Substitutions in a nanobody against TRAF3-interacting protein 1

The starting design was a 112-residue nanobody, modelled against a helical patch and neighbouring loops of TRAF3-interacting protein 1. Every structure and binding outcome here was computed, and nothing was measured.

Target sequence: MNGSVAKKTQDTLGKVIKKPPLTEKLLTKPPFRYLHDIFSEVIRTTGFMKGLYVETEMKSDNVKDKDAKIAFLQKAMDVVMLVSGEPLSAKPARIVAGHEPEKTNELLQAIAKCCLNKVCLFGKIHVHVHARSYTTYTHMNTHT

Starting nanobody: EVQLVESGGGLVQAGGSLRLSCVASGIGASLDMMAWYRQPPGNERDWVATIIYDLIEYADSVKGRFTVSRDNAKNTLYLQMNSLEPEDTATYYCWDFKNKIWGQGTLVTVSS

The predicted pose of the binder on its target:
Amino acid sequence: MNGSVAKKTQDTLGKVIKKPPLTEKLLTKPPFRYLHDIFSEVIRTTGFMKGLYVETEMKSDNVKDKDAKIAFLQKAMDVVMLVSGEPLSAKPARIVAGHEPEKTNELLQAIAKCCLNKVCLFGKIHVHVHARSYTTYTHMNTHT
Amino acid sequence: EVQLVESGGGLVQAGGSLRLSCVASGIGASLDMMAWYRQPPGNERDWVATIIYDLIEYADSVKGRFTVSRDNAKNTLYLQMNSLEPEDTATYYCWDFKNKIWGQGTLVTVSS
């Protein structure tokens, strides 16, 4: 993985969370537990994605099998794509397998952007969705 | 080719109740990330409620009166509307955030 990708994650997500450490080594080959720790700290510090996971999913020891890890990542990706309006090319199954660290870092950077832009607070989600729904309605040939 | 079909609208007196349904069908249909909107006559679509996995939020104007639920076995999203007011008169739409589609709507008329 290019070191500039890891540096971009450090520069963006490092403004949002202070733990776990965002080391180049871990960002280049992030184990699932590391990602779970990152997501938990994002929720705790910013409230972004608060309420998305049930209590059992918030404990990494309860997210053990491949399908549970895939589902955990898919929830975050779905919310990030909804809030940001930008597609993510990462595949949860490949992330869990330890593949494509560049795409995993893009997910982390997108999470950081949501948090830094203040549009990621769930209390504002209906406002952001309303603007997108209007645009989508126009693309589906709806007229004012 | 996902389709959403709303039903359950009709004429009801103030203080009454209705339950709306939104049936999702087609390849890729899911109820994971859905919302209810309404369009009062001559006005823009207003947000009513959102359900994203287990997170549910309501517009302030409907809190305590409206309840969103889903039945994944029937691929159906519900909106239970209680204590209806004339101001609730609108065409009600379901929205699928994943597939970015609207249903065709169901008309609710609340009379005094």

Numbering runs sequentially along each chain and follows no antibody scheme. The binder's Met33 in CDR1, Tyr53 in CDR2 and Phe97 in CDR3 gathered around the target helix carrying Asp78 and Leu82, and binder Lys98 formed a salt bridge with that aspartate. Binder Leu55, Trp47 and Trp102 rested on target Phe122, His126 and Ser133, respectively. Each variant was made from, and compared with, the best design so far, called the incumbent.

The first variant, with arginine in place of Met33, was flagged as probably far looser than the start. Methionine had lain against target Asp78 and Leu82, whereas the variant could not be docked reliably. A nearby acid was apparently not enough to make a positive charge welcome.

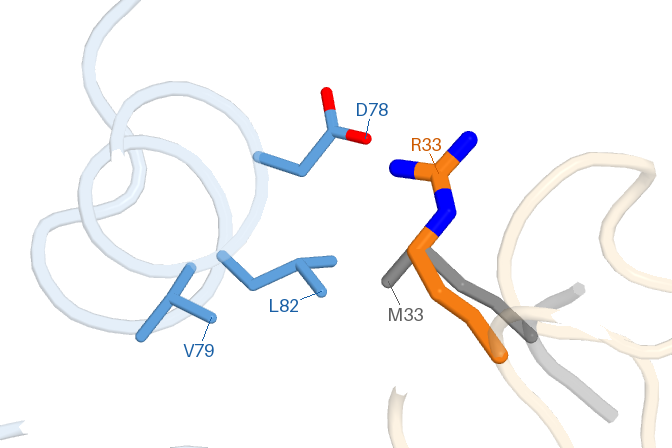
Arginine (orange) in place of binder Met33 (gray), with target Asp78, Val79 and Leu82 in blue. The close-ups each come from a single predicted structure, whose polar contacts are dashed; the text follows the consensus of the predictions, so the two can differ.

In silico, affinity with asparagine in place of Met33 declined sharply. Again no trustworthy pose emerged. Both results suggested that target Leu82 needed a nonpolar neighbour, and methionine stayed.

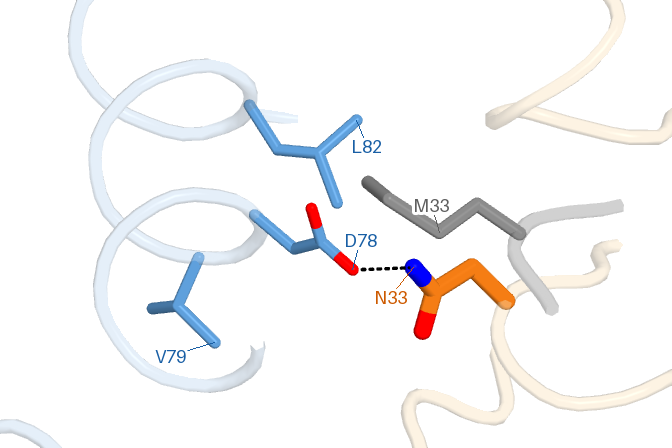
Asparagine in place of binder Met33, with target Asp78, Val79 and Leu82.

With tyrosine in place of Phe97, predicted affinity held about level. The ring still met target Leu82 but no longer Val129. The added hydroxyl seemed tolerated without offering anything, so the incumbent remained.

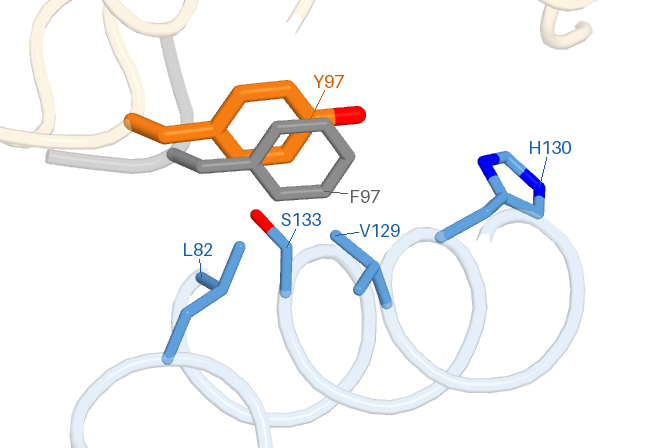
Tyrosine in place of binder Phe97, with target Leu82, Val129, His130 and Ser133.

Putting asparagine in place of Phe97 was predicted to give the target a much looser partner. Phenylalanine had covered target Leu82 and Val129, which a short polar amide probably could not do, and the variant had no dependable pose.

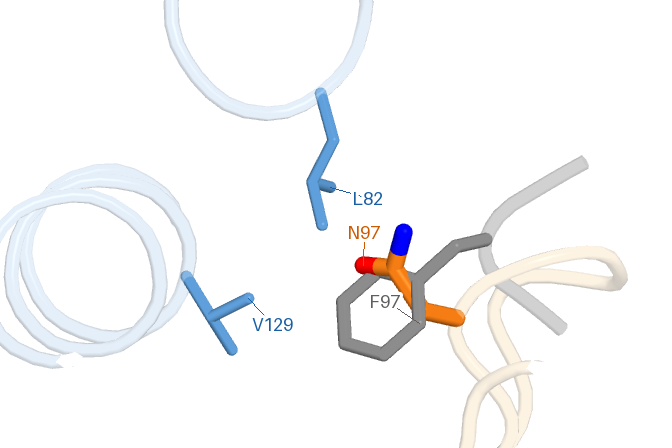
Asparagine in place of binder Phe97, with target Leu82 and Val129.

Serine in place of Asp54, together with leucine in place of Phe97, was flagged as probably far tighter. In CDR2, aspartate had grazed target Gly51, Val54 and Lys75, and serine only brushed the target loop from Gly51 to Val54. Leucine kept the contact with target Leu82 but not Val129. The pose shifted, and binder Leu55 picked up target Leu121. Shedding a charge beside the loop may have helped, but neither substitution could be credited alone. Both were carried forward.

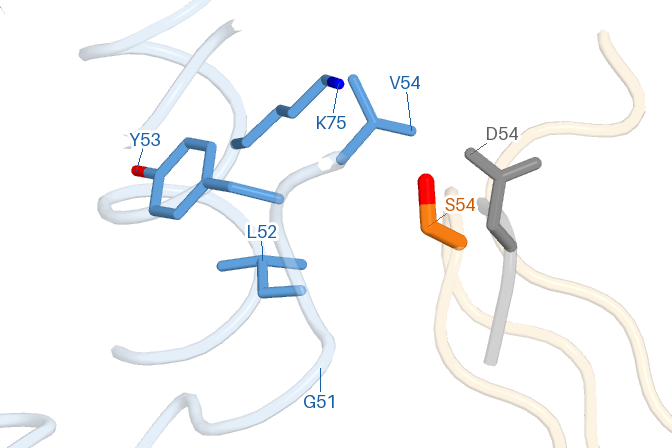
Serine in place of binder Asp54, with target Gly51 through Val54 and Lys75.

Computed affinity with aspartate in place of the binder's Tyr53 fell far below the new incumbent's. Tyrosine had nestled against target Leu52, Lys75 and Asp78 and hydrogen-bonded to the last. The variant found no convincing pose, plausibly because it removed the ring and set one acid against another.

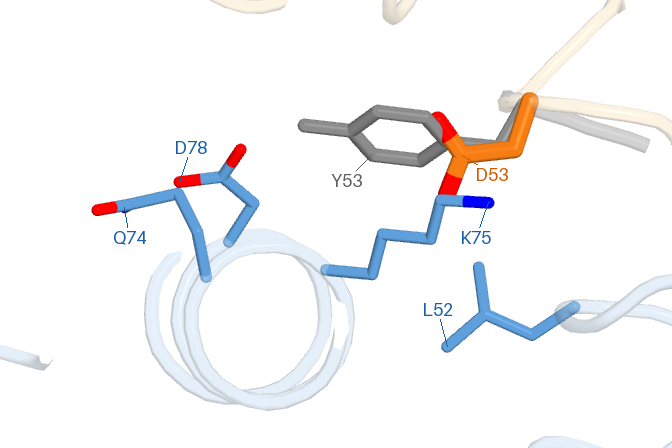
Aspartate in place of binder Tyr53, laid onto the earlier design's pose, with target Leu52, Gln74, Lys75 and Asp78.

As a result of tryptophan in place of Ser54, predicted affinity dropped steeply. Where serine had skimmed the loop, the indole pressed on target Val54. The nanobody shifted, losing the packing of its Tyr53 on target Asp78 and its Leu55 on target Leu121. The ring was probably too bulky for the site.

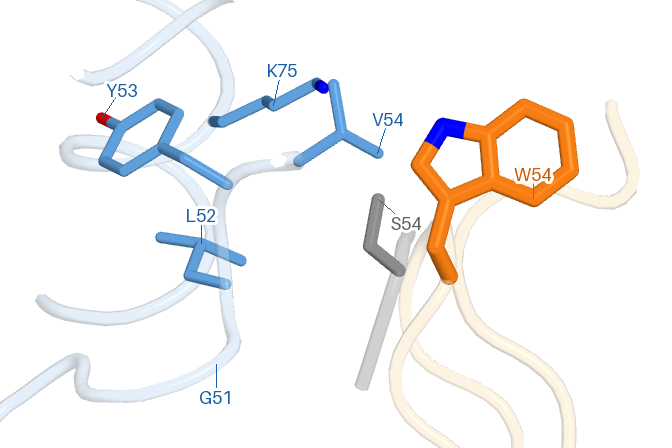
Tryptophan in place of binder Ser54, with target Gly51 through Val54 and Lys75.

With valine in place of Ile52 in CDR2, the target was expected to find the binder a looser partner. Isoleucine had leaned on target Ile125, while valine, in an altered pose, only grazed target Leu52, Val79 and Leu82. Binder Glu57 took up contact with target Ile125, apparently a poor replacement for hydrophobic packing.

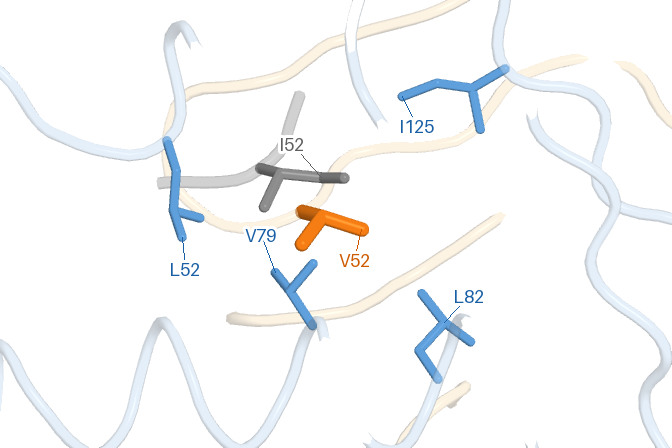
Valine in place of binder Ile52, with target Leu52, Val79, Leu82 and Ile125.

Tyrosine in place of Leu55, also in CDR2, was flagged as probably tighter than the incumbent. Both residues touched target Gly51 and shared a backbone-to-backbone hydrogen bond with it. Tyrosine, however, traded target Leu121 and Phe122 for Lys124 and Ile125, and hydrogen-bonded to the Ile125 backbone. A ring with a polar tip seemed to suit this mix of side chains and available backbone. The pose also moved, bringing the binder's framework Arg45 onto target Tyr134. This variant became the incumbent.

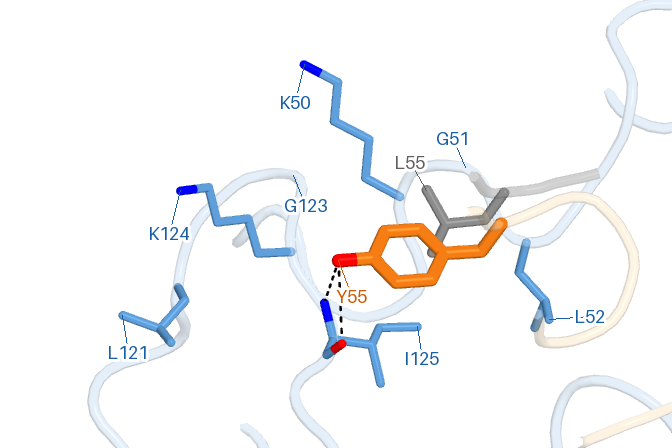
Tyrosine in place of binder Leu55, with target Gly51, Leu121, Lys124 and Ile125.

In silico, the variant with lysine in place of Tyr55 and isoleucine in place of Leu97 declined in affinity. Lysine kept target Gly51 and bonded to the backbones of target Lys50 and Gly123, but left Lys124 and Ile125. Leucine had by now lain against target Leu82 and Val127, and isoleucine exchanged the latter for Val129. Binder Ser54 lost the hydrogen bonds it made in the incumbent to the target's Gly51 and Leu52 backbone, and binder Lys100 approached the like-charged target Arg132. This variant alone could not apportion the blame.

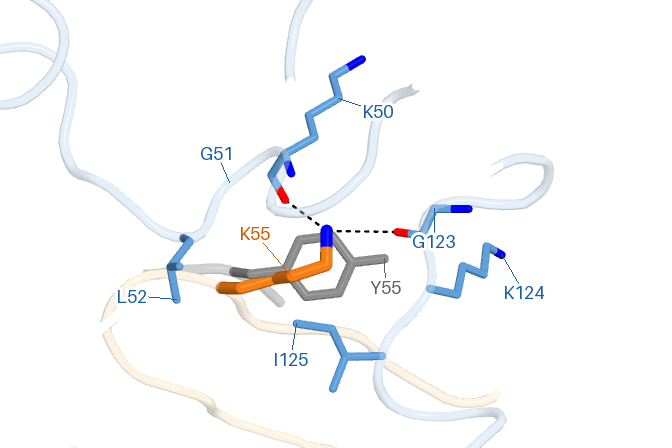
Lysine in place of binder Tyr55, with target Lys50, Gly51, Gly123, Lys124 and Ile125.

With only lysine in place of Tyr55, predicted affinity decreased. Lysine held on to target Gly51 and reached Phe122, but gave up tyrosine's contacts with target Lys124 and Ile125. This substitution was therefore costly by itself, perhaps through lost packing and a positive charge near target lysines.

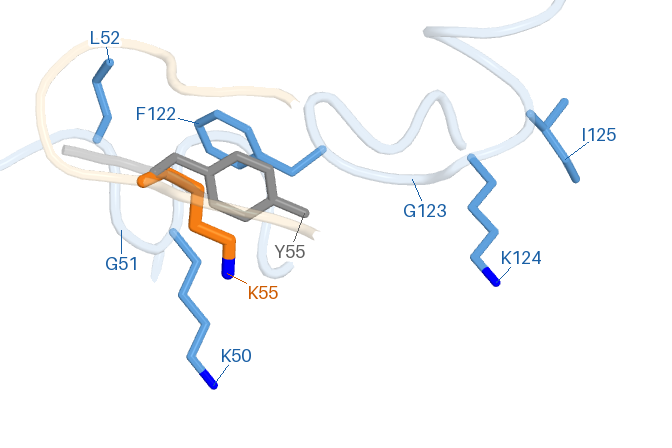
Lysine in place of binder Tyr55, with target Gly51, Phe122, Lys124 and Ile125.

Putting arginine in place of the binder's Glu57 in CDR2 was predicted to make a looser partner. Glutamate had lain along target Lys124 and hydrogen-bonded to His126. Arginine settled on target Phe122 in a changed pose, and binder Tyr55 stopped packing against target Gly51. An acid likely complemented this lysine-bearing loop better.

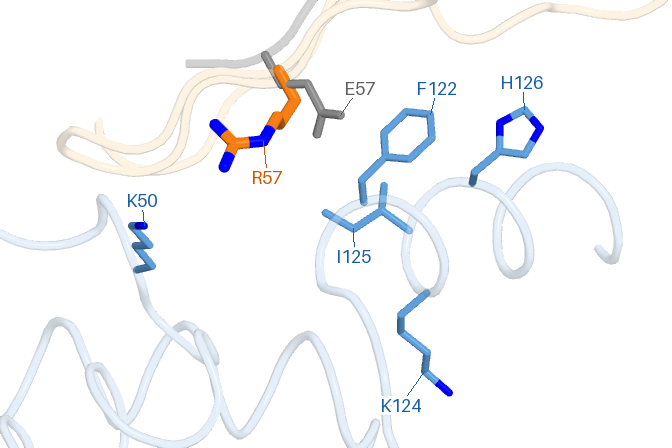
Arginine in place of binder Glu57, with target Phe122, Lys124 and His126.

Arginine in place of Ser54 was flagged as probably looser. Serine had bonded to the target backbone at Gly51 and Leu52; arginine did so at Gly51 and Tyr53, and lay across target Tyr53 and Val54. As the pose moved, binder Ile52 gained target Leu82, binder Tyr55 swapped its backbone bond with target Gly51 for bonds to the Met49 and Lys50 backbone, and binder Arg45 lost its packing on target Tyr134. The new contacts apparently did not repay the rearrangement.

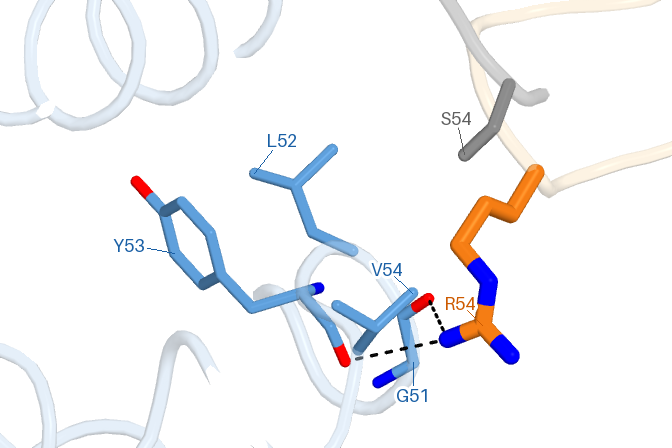
Arginine in place of binder Ser54, with target Gly51, Leu52, Tyr53 and Val54.

Modelled affinity with phenylalanine in place of Ser54 declined greatly. Serine's hydrogen bonds gave way to packing on target Val54, and binder Arg45 again came off target Tyr134. As with tryptophan, a rigid ring seemed to suit this site even less than flexible arginine, which could still bond to the loop.

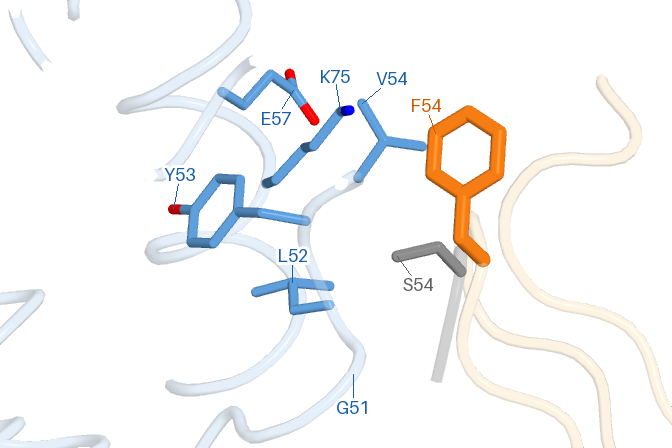
Phenylalanine in place of binder Ser54, with target Gly51 through Val54, Glu57 and Lys75.

As a result of tyrosine in place of the binder's Glu57, predicted affinity fell sharply. Like arginine, tyrosine left target Lys124 and His126 for Phe122. The pose shifted, with binder Tyr55 gaining target Lys50 and binder Arg45 losing target Tyr134. Since a neutral replacement also fared badly, glutamate's own interactions probably mattered.

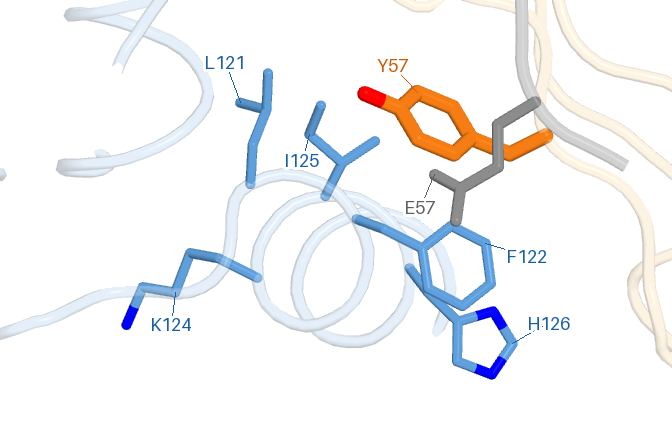
Tyrosine in place of binder Glu57, with target Phe122, Lys124 and His126.

The best design overall carried serine in place of Asp54, tyrosine in place of Leu55 and leucine in place of Phe97. It was predicted to bind far more tightly than the start, through a confidently modelled interface.

Final nanobody: EVQLVESGGGLVQAGGSLRLSCVASGIGASLDMMAWYRQPPGNERDWVATIIYSYIEYADSVKGRFTVSRDNAKNTLYLQMNSLEPEDTATYYCWDLKNKIWGQGTLVTVSS

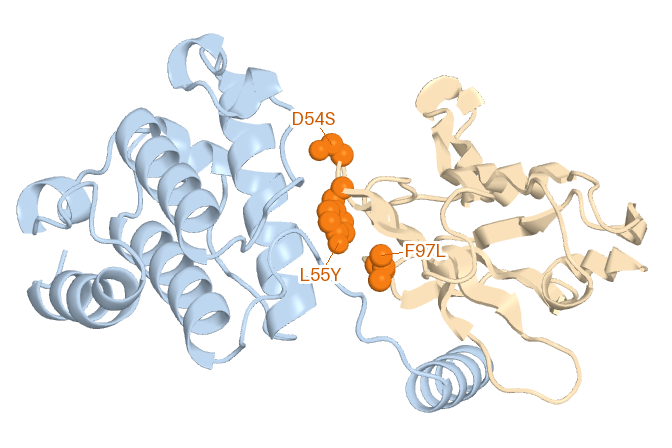
The final complex, with the target pale blue, the binder pale orange and the side chains that differ from the start as orange spheres.

On the target's helix, the predictions favored nonpolar cover for Leu82, supplied by binder Met33 and a leucine or aromatic ring at 97. Target Asp78 was met by a hydrogen bond from binder Tyr53 and a salt bridge from binder Lys98. That lysine was never varied, nor were binder Arg45, Trp95 and Trp102, which together covered target Val129 and Tyr134.

Against the target's loops, the predictions favored a CDR2 with isoleucine at 52, a small hydrogen-bonding serine at 54, a tyrosine at 55 spanning target Gly51 and Ile125, and glutamate at 57 beside target Lys124 and His126. They disfavored arginine or asparagine at binder position 33, a shorter side chain at 52, an acid at 53, bulk at 54, lysine at 55, loss of the acid at 57 and a small polar residue at 97.